The target is Ribonuclease 3 (RNase III domain) from Corynebacterium jeikeium.

Target sequence: DHAPLLEAWGVDLPDDLLRLALTHRSFANENGHLPNNERLEFLGDAVLGLAVAEQLYRQFPERAESDISKMRSGVVNMYALADVARRLGMGDYILLGRGEMLTGGKDKHSILADSVESMLGAIYLHHG

Starting nanobody, numbered sequentially along its chain: EVQLVESGGGLVQAGGSLRLSCVASGIELDLFSNAWYRQPPGNERDWVATIIFSMPLYADSVKGRFTVSRDNAKNTLYLQMNSLEPEDTATYYCWDALNRIWGQGTLVTVSS

Computed backbone of the complex, before any changes:
């Protein structure tokens, strides 16, 4: 049941696309080599970078480029994204392979951060 | 204390326009997700629009008519509603994803 996650994000997504966004490669490899979220993460990285840059450009028109570049780095880094993921409770929704689960994968910064980007990729594809 | 306060609702004729505002206090709206939902009389709460990292998203029923925006300097989320139809009648609620907070709502009534 993914309704709580979609409510937390404030978006609607088709079940198949949401599930893809939440499918870590470790789960996919253990389950018949299913598609995984890495391509969505790739797309989401670009979406996030553009969206944050545009917001900073518009919100801080009197700030020098060097200032808003530093501000962007503070928002779009692995630890900042992982913090967002943790506050949303995303770890419980990410599909992980058994070995990854045993090593605490649902709490790893990189996995959490990648899941935020893959969700953004999915949102962009569906809503545009 | 932490709250979201909507305003700008009211009675409007079909075809008209309204601009809703949602002011946050006790928290700062960040770059993540803020949304508008609406609850028509006697019905479930429906998603209307979201702005997430400055990317606006819309329900099909409002695309082209509604515009969501966010001014983080004013700590305010906006919904510009144009070409209003009677089916847009609802209480409109503001949502902040990271803090999981709803506003109290503002009533919009569109008369034919």
């Amino acid at each position: 049941d993914h309704a709580p996650l979609l409510e937390a994000w404030g978006v609607d997504l088709p079940d198949d696309l949401l599930r893809l966004a939440l499918t870590h490669r470790s789960f996919a490899n253990e389950n018949g080599h299913l598609p995984n979220n890495e391509r969505l993460e790739f797309l989401g990285d670009a979406v996030l970078g553009l969206a944050v840059a545009e917001q900073l450009y518009r919100q801080f028109p009197e700030r020098a480029e060097s200032d808003i570049s530093k501000m962007r780095s503070g928002v779009v880094n692995m630890y900042a994204l992982a913090d967002v993921a943790r506050r949303l409770g995303m770890g419980d929704y990410i599909l992980l392979g058994r070995g990854e689960m045993l090593t605490g994968g649902k709490d790893k910064h990189s996995i959490l951060a990648d899941s935020v980007e893959s969700m953004l990729g999915a949102i962009y594809l569906h809503h545009g | 204390e932490v709250q979201l306060v909507e305003s700008g609702g009211g009675l409007v004729q079909a075809g008209g326009s309204l601009r809703l505002s949602c002011v946050a206090s006790g928290i700062e709206l960040d770059l993540f997700s803020n949304a508008w939902y609406r609850q028509p009389p006697g019905n479930e709460r429906d998603w209307v629009a979201t702005i997430i990292f400055s990317m606006p998203l819309y329900a099909d029923s409002v695309k082209g008519r509604f515009t969501v925006s966010r001014d983080n300097a004013k700590n305010t989320l906006y919904l510009q509603m144009n070409s209003l139809e009677p089916e847009d009648t609802a209480t409109y609620y503001c949502w902040d994803a990271l803090n999981r907070i709803w506003g109290q709502g503002t009533l919009v009534t569109v008369s034919s």

Every structure here, and every gain, loss or tie in binding, is computed rather than measured.

Problem: Should I expect glutamate in place of the binder's Leu57 (CDR2), with leucine for Ala97 and glutamine for Leu98 (CDR3), to leave binding intact or change it?

Solution: Change it, for the worse, by prediction. Neither this candidate nor the starting design settles reliably on the target, so contacts cannot explain the drop. The starting design remains the incumbent, the best so far.

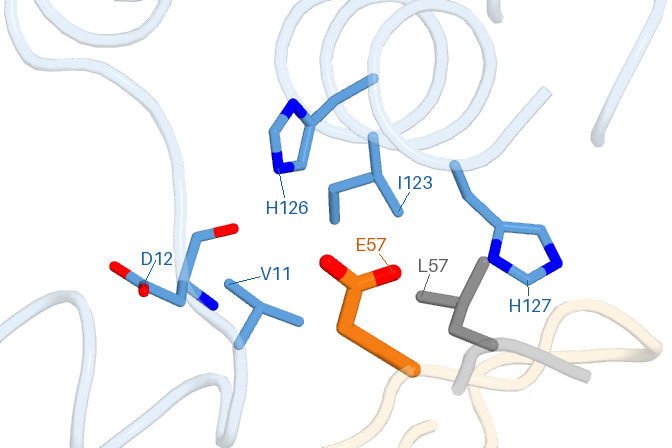
Glutamate in place of Leu57 near target Val11, Ile123 and His127, with the old side chain gray, the new one orange and target residues blue. Throughout, dashed lines are the polar contacts of just the one model drawn; the description keeps to bonds found in a majority of the models.

Problem: Is binding better with threonine in place of Ser33 (CDR1) and tyrosine in place of Phe53 (CDR2), or not?

Solution: Better, yes, in the prediction, and a definite binding mode appears. Thr33 rests against the target's Trp9 and hydrogen-bonds to its backbone. Tyr53 lies among target Leu48, Val52, Val75 and Leu120, a hydrophobic patch that plausibly suits a broad ring. Both mutations carry forward, though their shares of the gain are unknown.

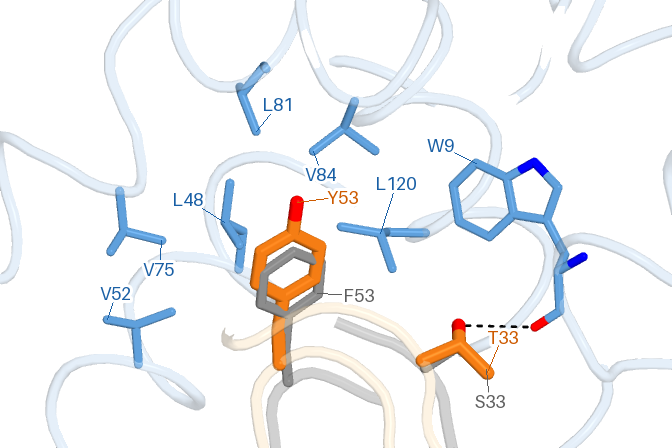
Tyrosine in place of Phe53 and threonine in place of Ser33, with target Trp9, Leu48, Val52, Val75 and Leu120.

Problem: How do tyrosine in place of Phe32 (CDR1) and isoleucine in place of Arg100 (CDR3) change affinity?

Solution: They probably lower it greatly, and the modelled placement becomes uncertain. Phe32 sits against target Trp9, Val84 and Leu88, where an added hydroxyl may be costly to bury. Arg100 only grazes target Ala8, Arg87 and Leu88, but its loss could matter too. The incumbent stays.

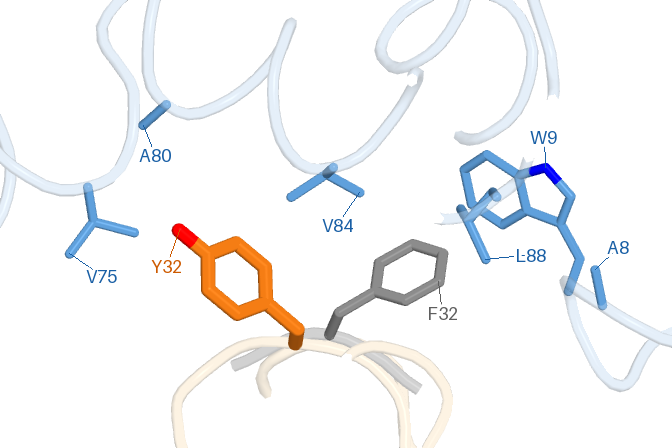
Tyrosine in place of Phe32, with target Trp9, Val84 and Leu88.

Problem: Do phenylalanine in place of Tyr53 and glutamine in place of Leu98 give better affinity than the incumbent has?

Solution: No, poorer predicted affinity, with no dependable binding mode. Position 53 loses only its hydroxyl, for which no hydrogen bond is seen, so contacts reveal little there. Polar glutamine may be a weak substitute for Leu98 against target Arg87 and Leu88. Neither mutation is kept.

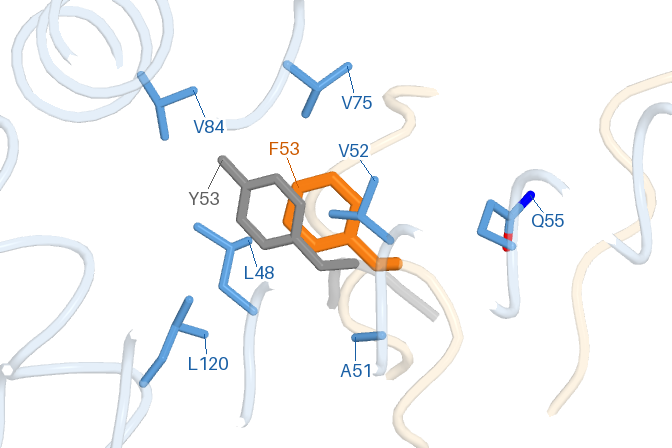
Phenylalanine in place of Tyr53, with target Leu48, Val52, Val75 and Leu120.

Problem: Should I expect valine in place of Leu31 and leucine in place of Phe32, both in CDR1, to leave binding intact or change it?

Solution: Expect a change for the worse, with the docking now in doubt. Leu31 reaches target Val52 and Val75, while Phe32 covers target Trp9, Val84 and Leu88. Shrinking both together may leave these nonpolar surfaces poorly covered. The incumbent stands.

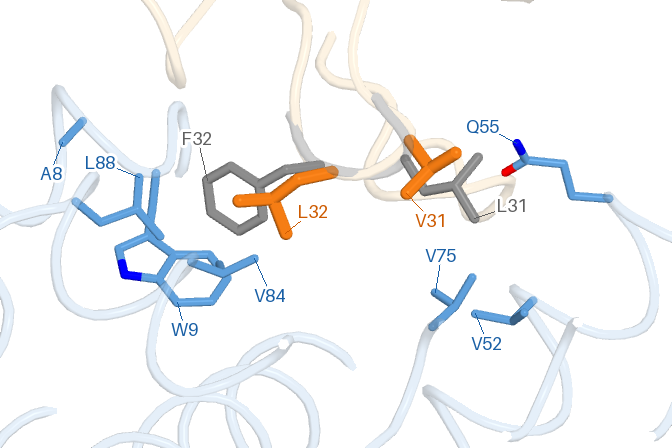
Leucine in place of Phe32 and valine in place of Leu31, with target Trp9, Val52, Val75, Val84 and Leu88.

Problem: Is binding better with valine in place of Leu31, arginine in place of Ser54 (CDR2) and serine in place of Arg100, or not?

Solution: No, it is predicted to be worse, and the binder finds no firm position. Ser54 fits against target Ala51 and Gln55, hydrogen-bonding to the latter, and bulky arginine may crowd that spot. The shorter side chains at 31 and 100 could also contribute. All three are discarded.

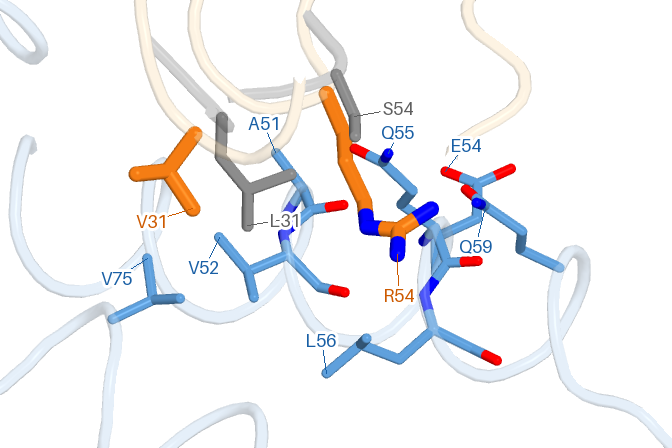
Arginine in place of Ser54 and valine in place of Leu31, laid onto the earlier design's pose, with target Ala51, Val52, Gln55 and Val75.

Problem: How do valine in place of Phe32, proline in place of Leu57 and valine in place of Leu98 change affinity?

Solution: They probably leave it about unchanged. Val32 keeps only target Val84, and Val98 only target Arg87, while Pro57 adds target Val11 to Ile123 and His127. The binder's Asp30 gains a salt bridge to target Arg87 and its Trp47 meets target Gly10 and Val11, but its Ser54 loses the hydrogen bond to Gln55. Gains and losses seem to cancel, and the incumbent holds.

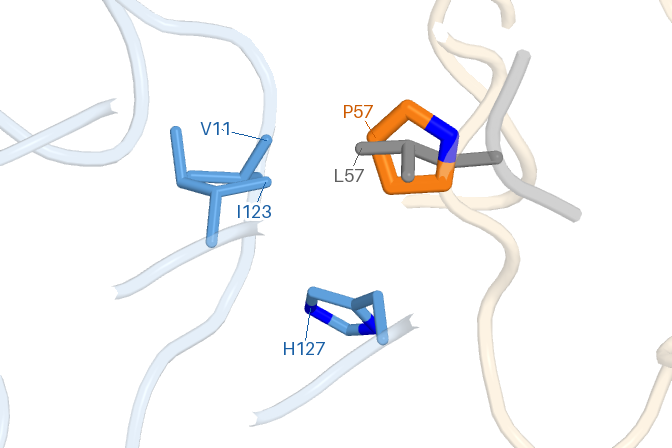
Proline in place of Leu57, with target Val11, Ile123 and His127.

Problem: Do serine in place of Asp30 (CDR1), leucine in place of Met55 (CDR2) and glutamate in place of Asn99 (CDR3) give better affinity than the incumbent has?

Solution: Yes, better computed affinity. Asn99 only brushes target Arg87, whereas negatively charged Glu99 forms a salt bridge with it, and the binder's Leu98 backbone gains a hydrogen bond there. This may outweigh what is given up: Ser30 has no lasting contact, and Leu55 just skims target Val47 and Ala51 where methionine lay against Val47 and Tyr124. All three carry forward.

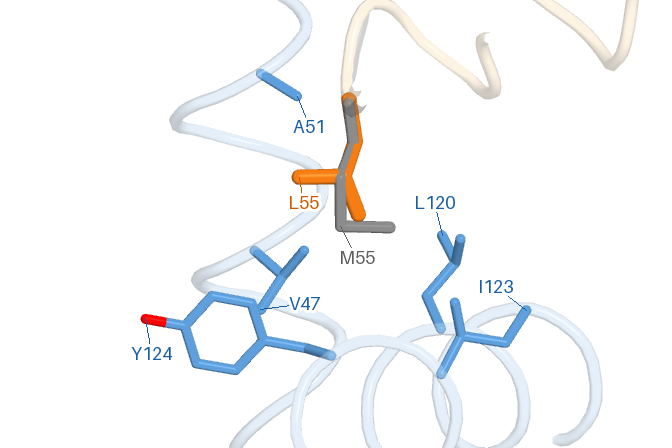
Leucine in place of Met55, with target Val47, Ala51 and Tyr124.

Problem: Should I expect methionine in place of Tyr53 and lysine in place of Arg100 to leave binding intact or change it?

Solution: Change it, for the worse, as modelled. Met53 keeps target Leu48 and finds Val84 but loses Val52, Val75 and Leu120, suggesting that a flexible chain covers this patch less well than the ring. Lys100 gives up arginine's hydrogen bond to the backbone of target Arg87 and merely grazes target Glu7. The incumbent remains.

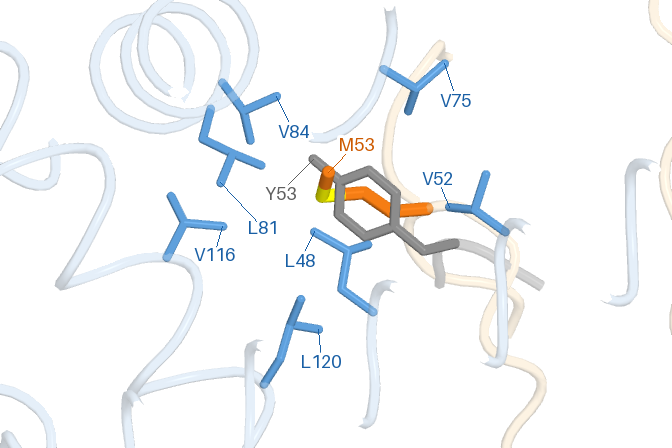
Methionine in place of Tyr53, with target Leu48, Val52, Val75, Val84 and Leu120.

Problem: Is binding better with valine in place of Tyr53 and alanine in place of Leu98, or not?

Solution: No, it is predicted to be much worse, and no trustworthy complex emerges. Valine probably cannot span tyrosine's hydrophobic patch, and alanine offers little surface to target Arg87, against which Leu98 rests. Both are dropped.

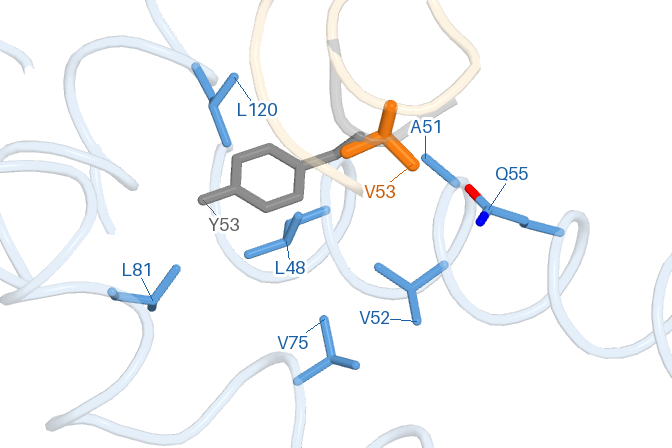
Valine in place of Tyr53, with target Leu48, Val52, Val75 and Leu120.

Problem: How do phenylalanine in place of Tyr53, phenylalanine in place of Leu98 and histidine in place of Glu99 change affinity?

Solution: They probably lower it sharply, leaving the binder's position unresolved. Histidine lacks the negative charge that pairs with target Arg87, and a ring at 98 may fit awkwardly beside it. Phe53 again accompanies a loss, but is not tested alone. The incumbent stays.

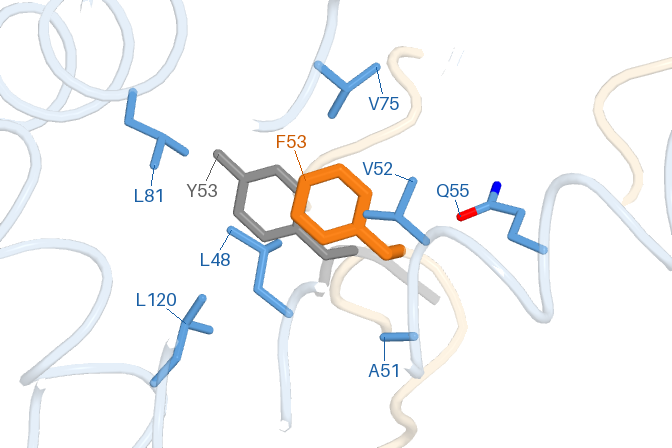
Phenylalanine in place of Tyr53, with target Leu48, Ala51, Val52 and Val75.

Problem: Do valine in place of Thr50 (CDR2) and leucine in place of Glu99 give better affinity than the incumbent has?

Solution: No, far poorer predicted affinity, without a credible binding mode. Valine has threonine's shape but no hydroxyl to bond with the backbone of target Gly10, and leucine cannot form the salt bridge to target Arg87. Either loss could be responsible, and neither mutation is kept.

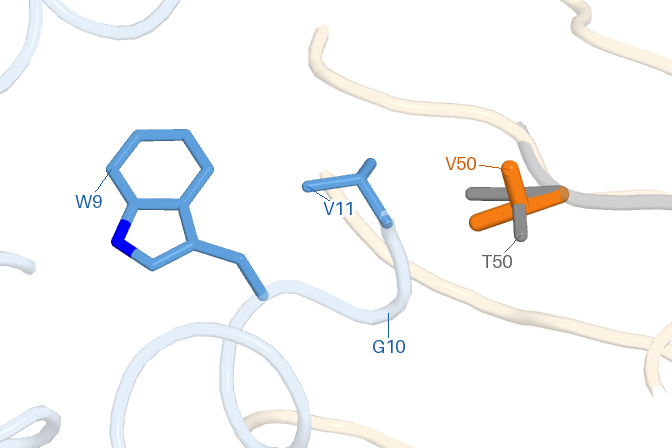
Valine in place of Thr50, laid onto the earlier design's pose, with target Trp9, Gly10 and Val11.

Problem: Should I expect serine in place of Leu31, tyrosine in place of Phe32 and isoleucine in place of Thr50 to leave binding intact or change it?

Solution: Expect a large change for the worse, with the docking again unreliable. The mutations put hydroxyls where Leu31 and Phe32 meet hydrophobic target residues, and remove the hydroxyl at the site facing target Gly10. Each is a plausible mismatch. The incumbent is retained.

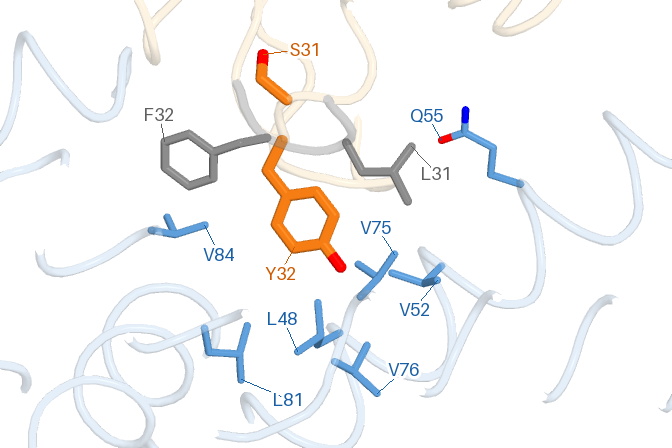
Tyrosine in place of Phe32 and serine in place of Leu31, laid onto the earlier design's pose, with target Val52, Val75 and Val84.

Problem: Is binding better with serine in place of Thr33 and lysine in place of Pro56 (CDR2), or not?

Solution: Better, yes, and by a wide predicted margin. The restored Ser33 no longer leans on target Trp9 but keeps the hydrogen bond to its backbone. Neither residue at 56 holds a steady contact, so the benefit may be indirect, perhaps from freeing the loop of proline's constraint. The binder's framework Trp47 now hydrogen-bonds to the backbone of target Gly10 and meets Asp12 and His127, while its Leu31 leaves target Val52 and Val75. Both mutations join the incumbent.

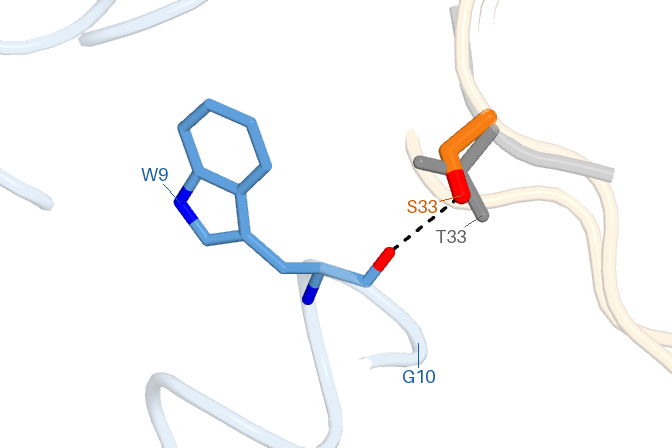
Serine in place of Thr33, with target Trp9 and Gly10.

Problem: How do methionine in place of Leu55, valine in place of Leu57 and asparagine in place of Glu99 change affinity?

Solution: They probably raise it. Leu55 touches only target Ala51, whereas the longer methionine reaches Val47, Ile123 and Tyr124. Val57 keeps target Ile123 and His127 but releases Val11, and the binder's Ile52 gains target Leu120. Closer hydrophobic contact may repay the salt bridge to target Arg87 that Asn99 gives up, which is evidently dispensable here. All three carry forward.

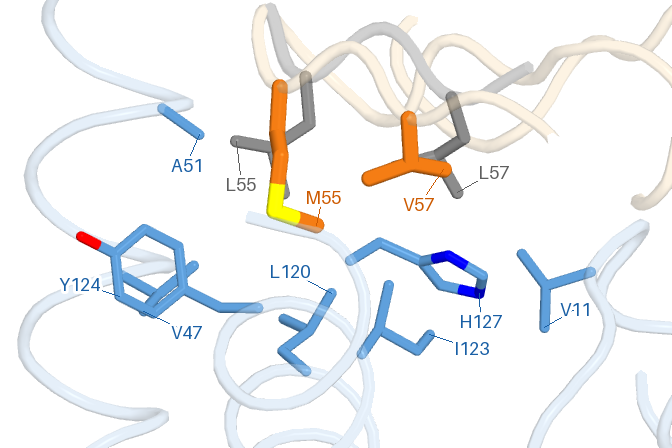
Methionine in place of Leu55 and valine in place of Leu57, with target Val47, Ile123, Tyr124 and His127.

Problem: Do arginine in place of Thr50 and proline in place of Tyr53 give better affinity than the incumbent has?

Solution: No, far poorer computed affinity, and the binder cannot be placed with confidence. Arginine is probably too large for threonine's snug site against target Gly10 and Val11. Proline removes the ring from target Leu48, Ala51, Val52 and Val75 and may distort the loop. The incumbent stands.

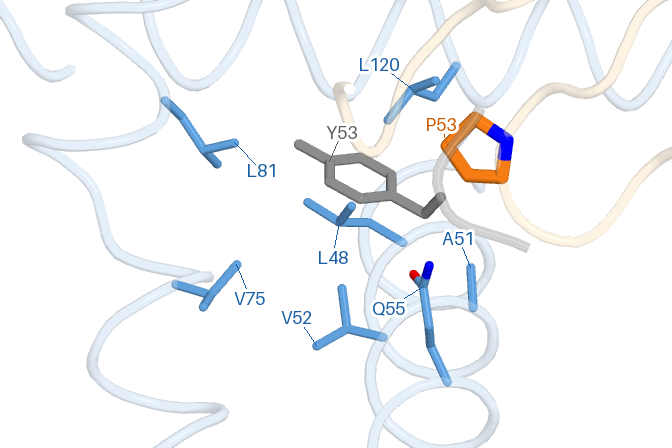
Proline in place of Tyr53, with target Leu48, Ala51, Val52 and Val75.

Problem: Should I expect glutamate in place of Leu98 and lysine in place of Arg100 to leave binding intact or change it?

Solution: Change it, for the worse, by prediction. Glu98 gains a salt bridge to target Arg87 but loses leucine's backbone hydrogen bond and its close fit against Arg87 and Leu88. Lys100 still bonds to the backbone of target Arg87, but loses arginine's hold on Leu88. The new charge pair apparently cannot make up for this, and both mutations are discarded.

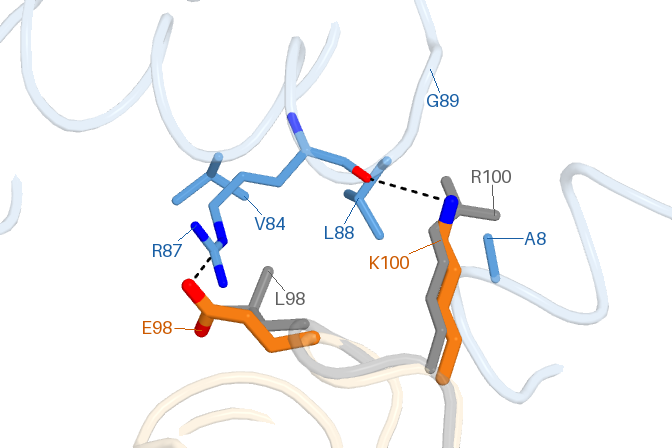
Lysine in place of Arg100 and glutamate in place of Leu98, with target Arg87 and Leu88.

The best design overall is the last incumbent, predicted to bind far better than the start, through a confidently modelled interface. It differs from the start at Ser30, Tyr53, Lys56 and Val57.

Final sequence: EVQLVESGGGLVQAGGSLRLSCVASGIELSLFSNAWYRQPPGNERDWVATIIYSMKVYADSVKGRFTVSRDNAKNTLYLQMNSLEPEDTATYYCWDALNRIWGQGTLVTVSS

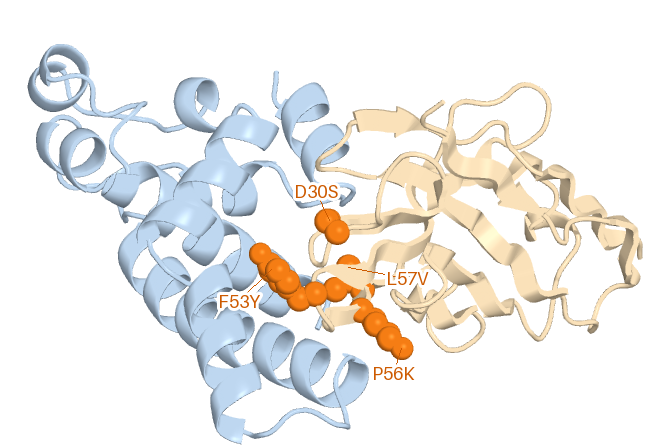
The final complex, with the target pale blue, the binder pale orange and side chains that differ from the start as orange spheres.

The predictions favor a binder that covers this target's hydrophobic helical surfaces: Tyr53 against target Leu48, Ala51, Val52 and Val75; Phe32 against target Trp9, Val84 and Leu88; and Met55 and Val57 around target Ile123, Tyr124 and His127. They favor small hydroxyl side chains at binder positions 33, 50 and 54, bonding to the backbone of target Trp9, Gly10 and Ala51 respectively, with the binder's Trp47 also bonding to Gly10. The binder's Leu98 and Arg100 hold target Arg87 and Leu88, where a salt bridge appears optional, and the best designs carry lysine rather than proline at 56.

The predictions disfavor replacing Tyr53 or Arg100, removing the hydroxyl at 50, crowding 54, shortening Leu31, and adding polarity at 32 or 98. Because every candidate combines mutations, each preference is an inference about a residue in company with others.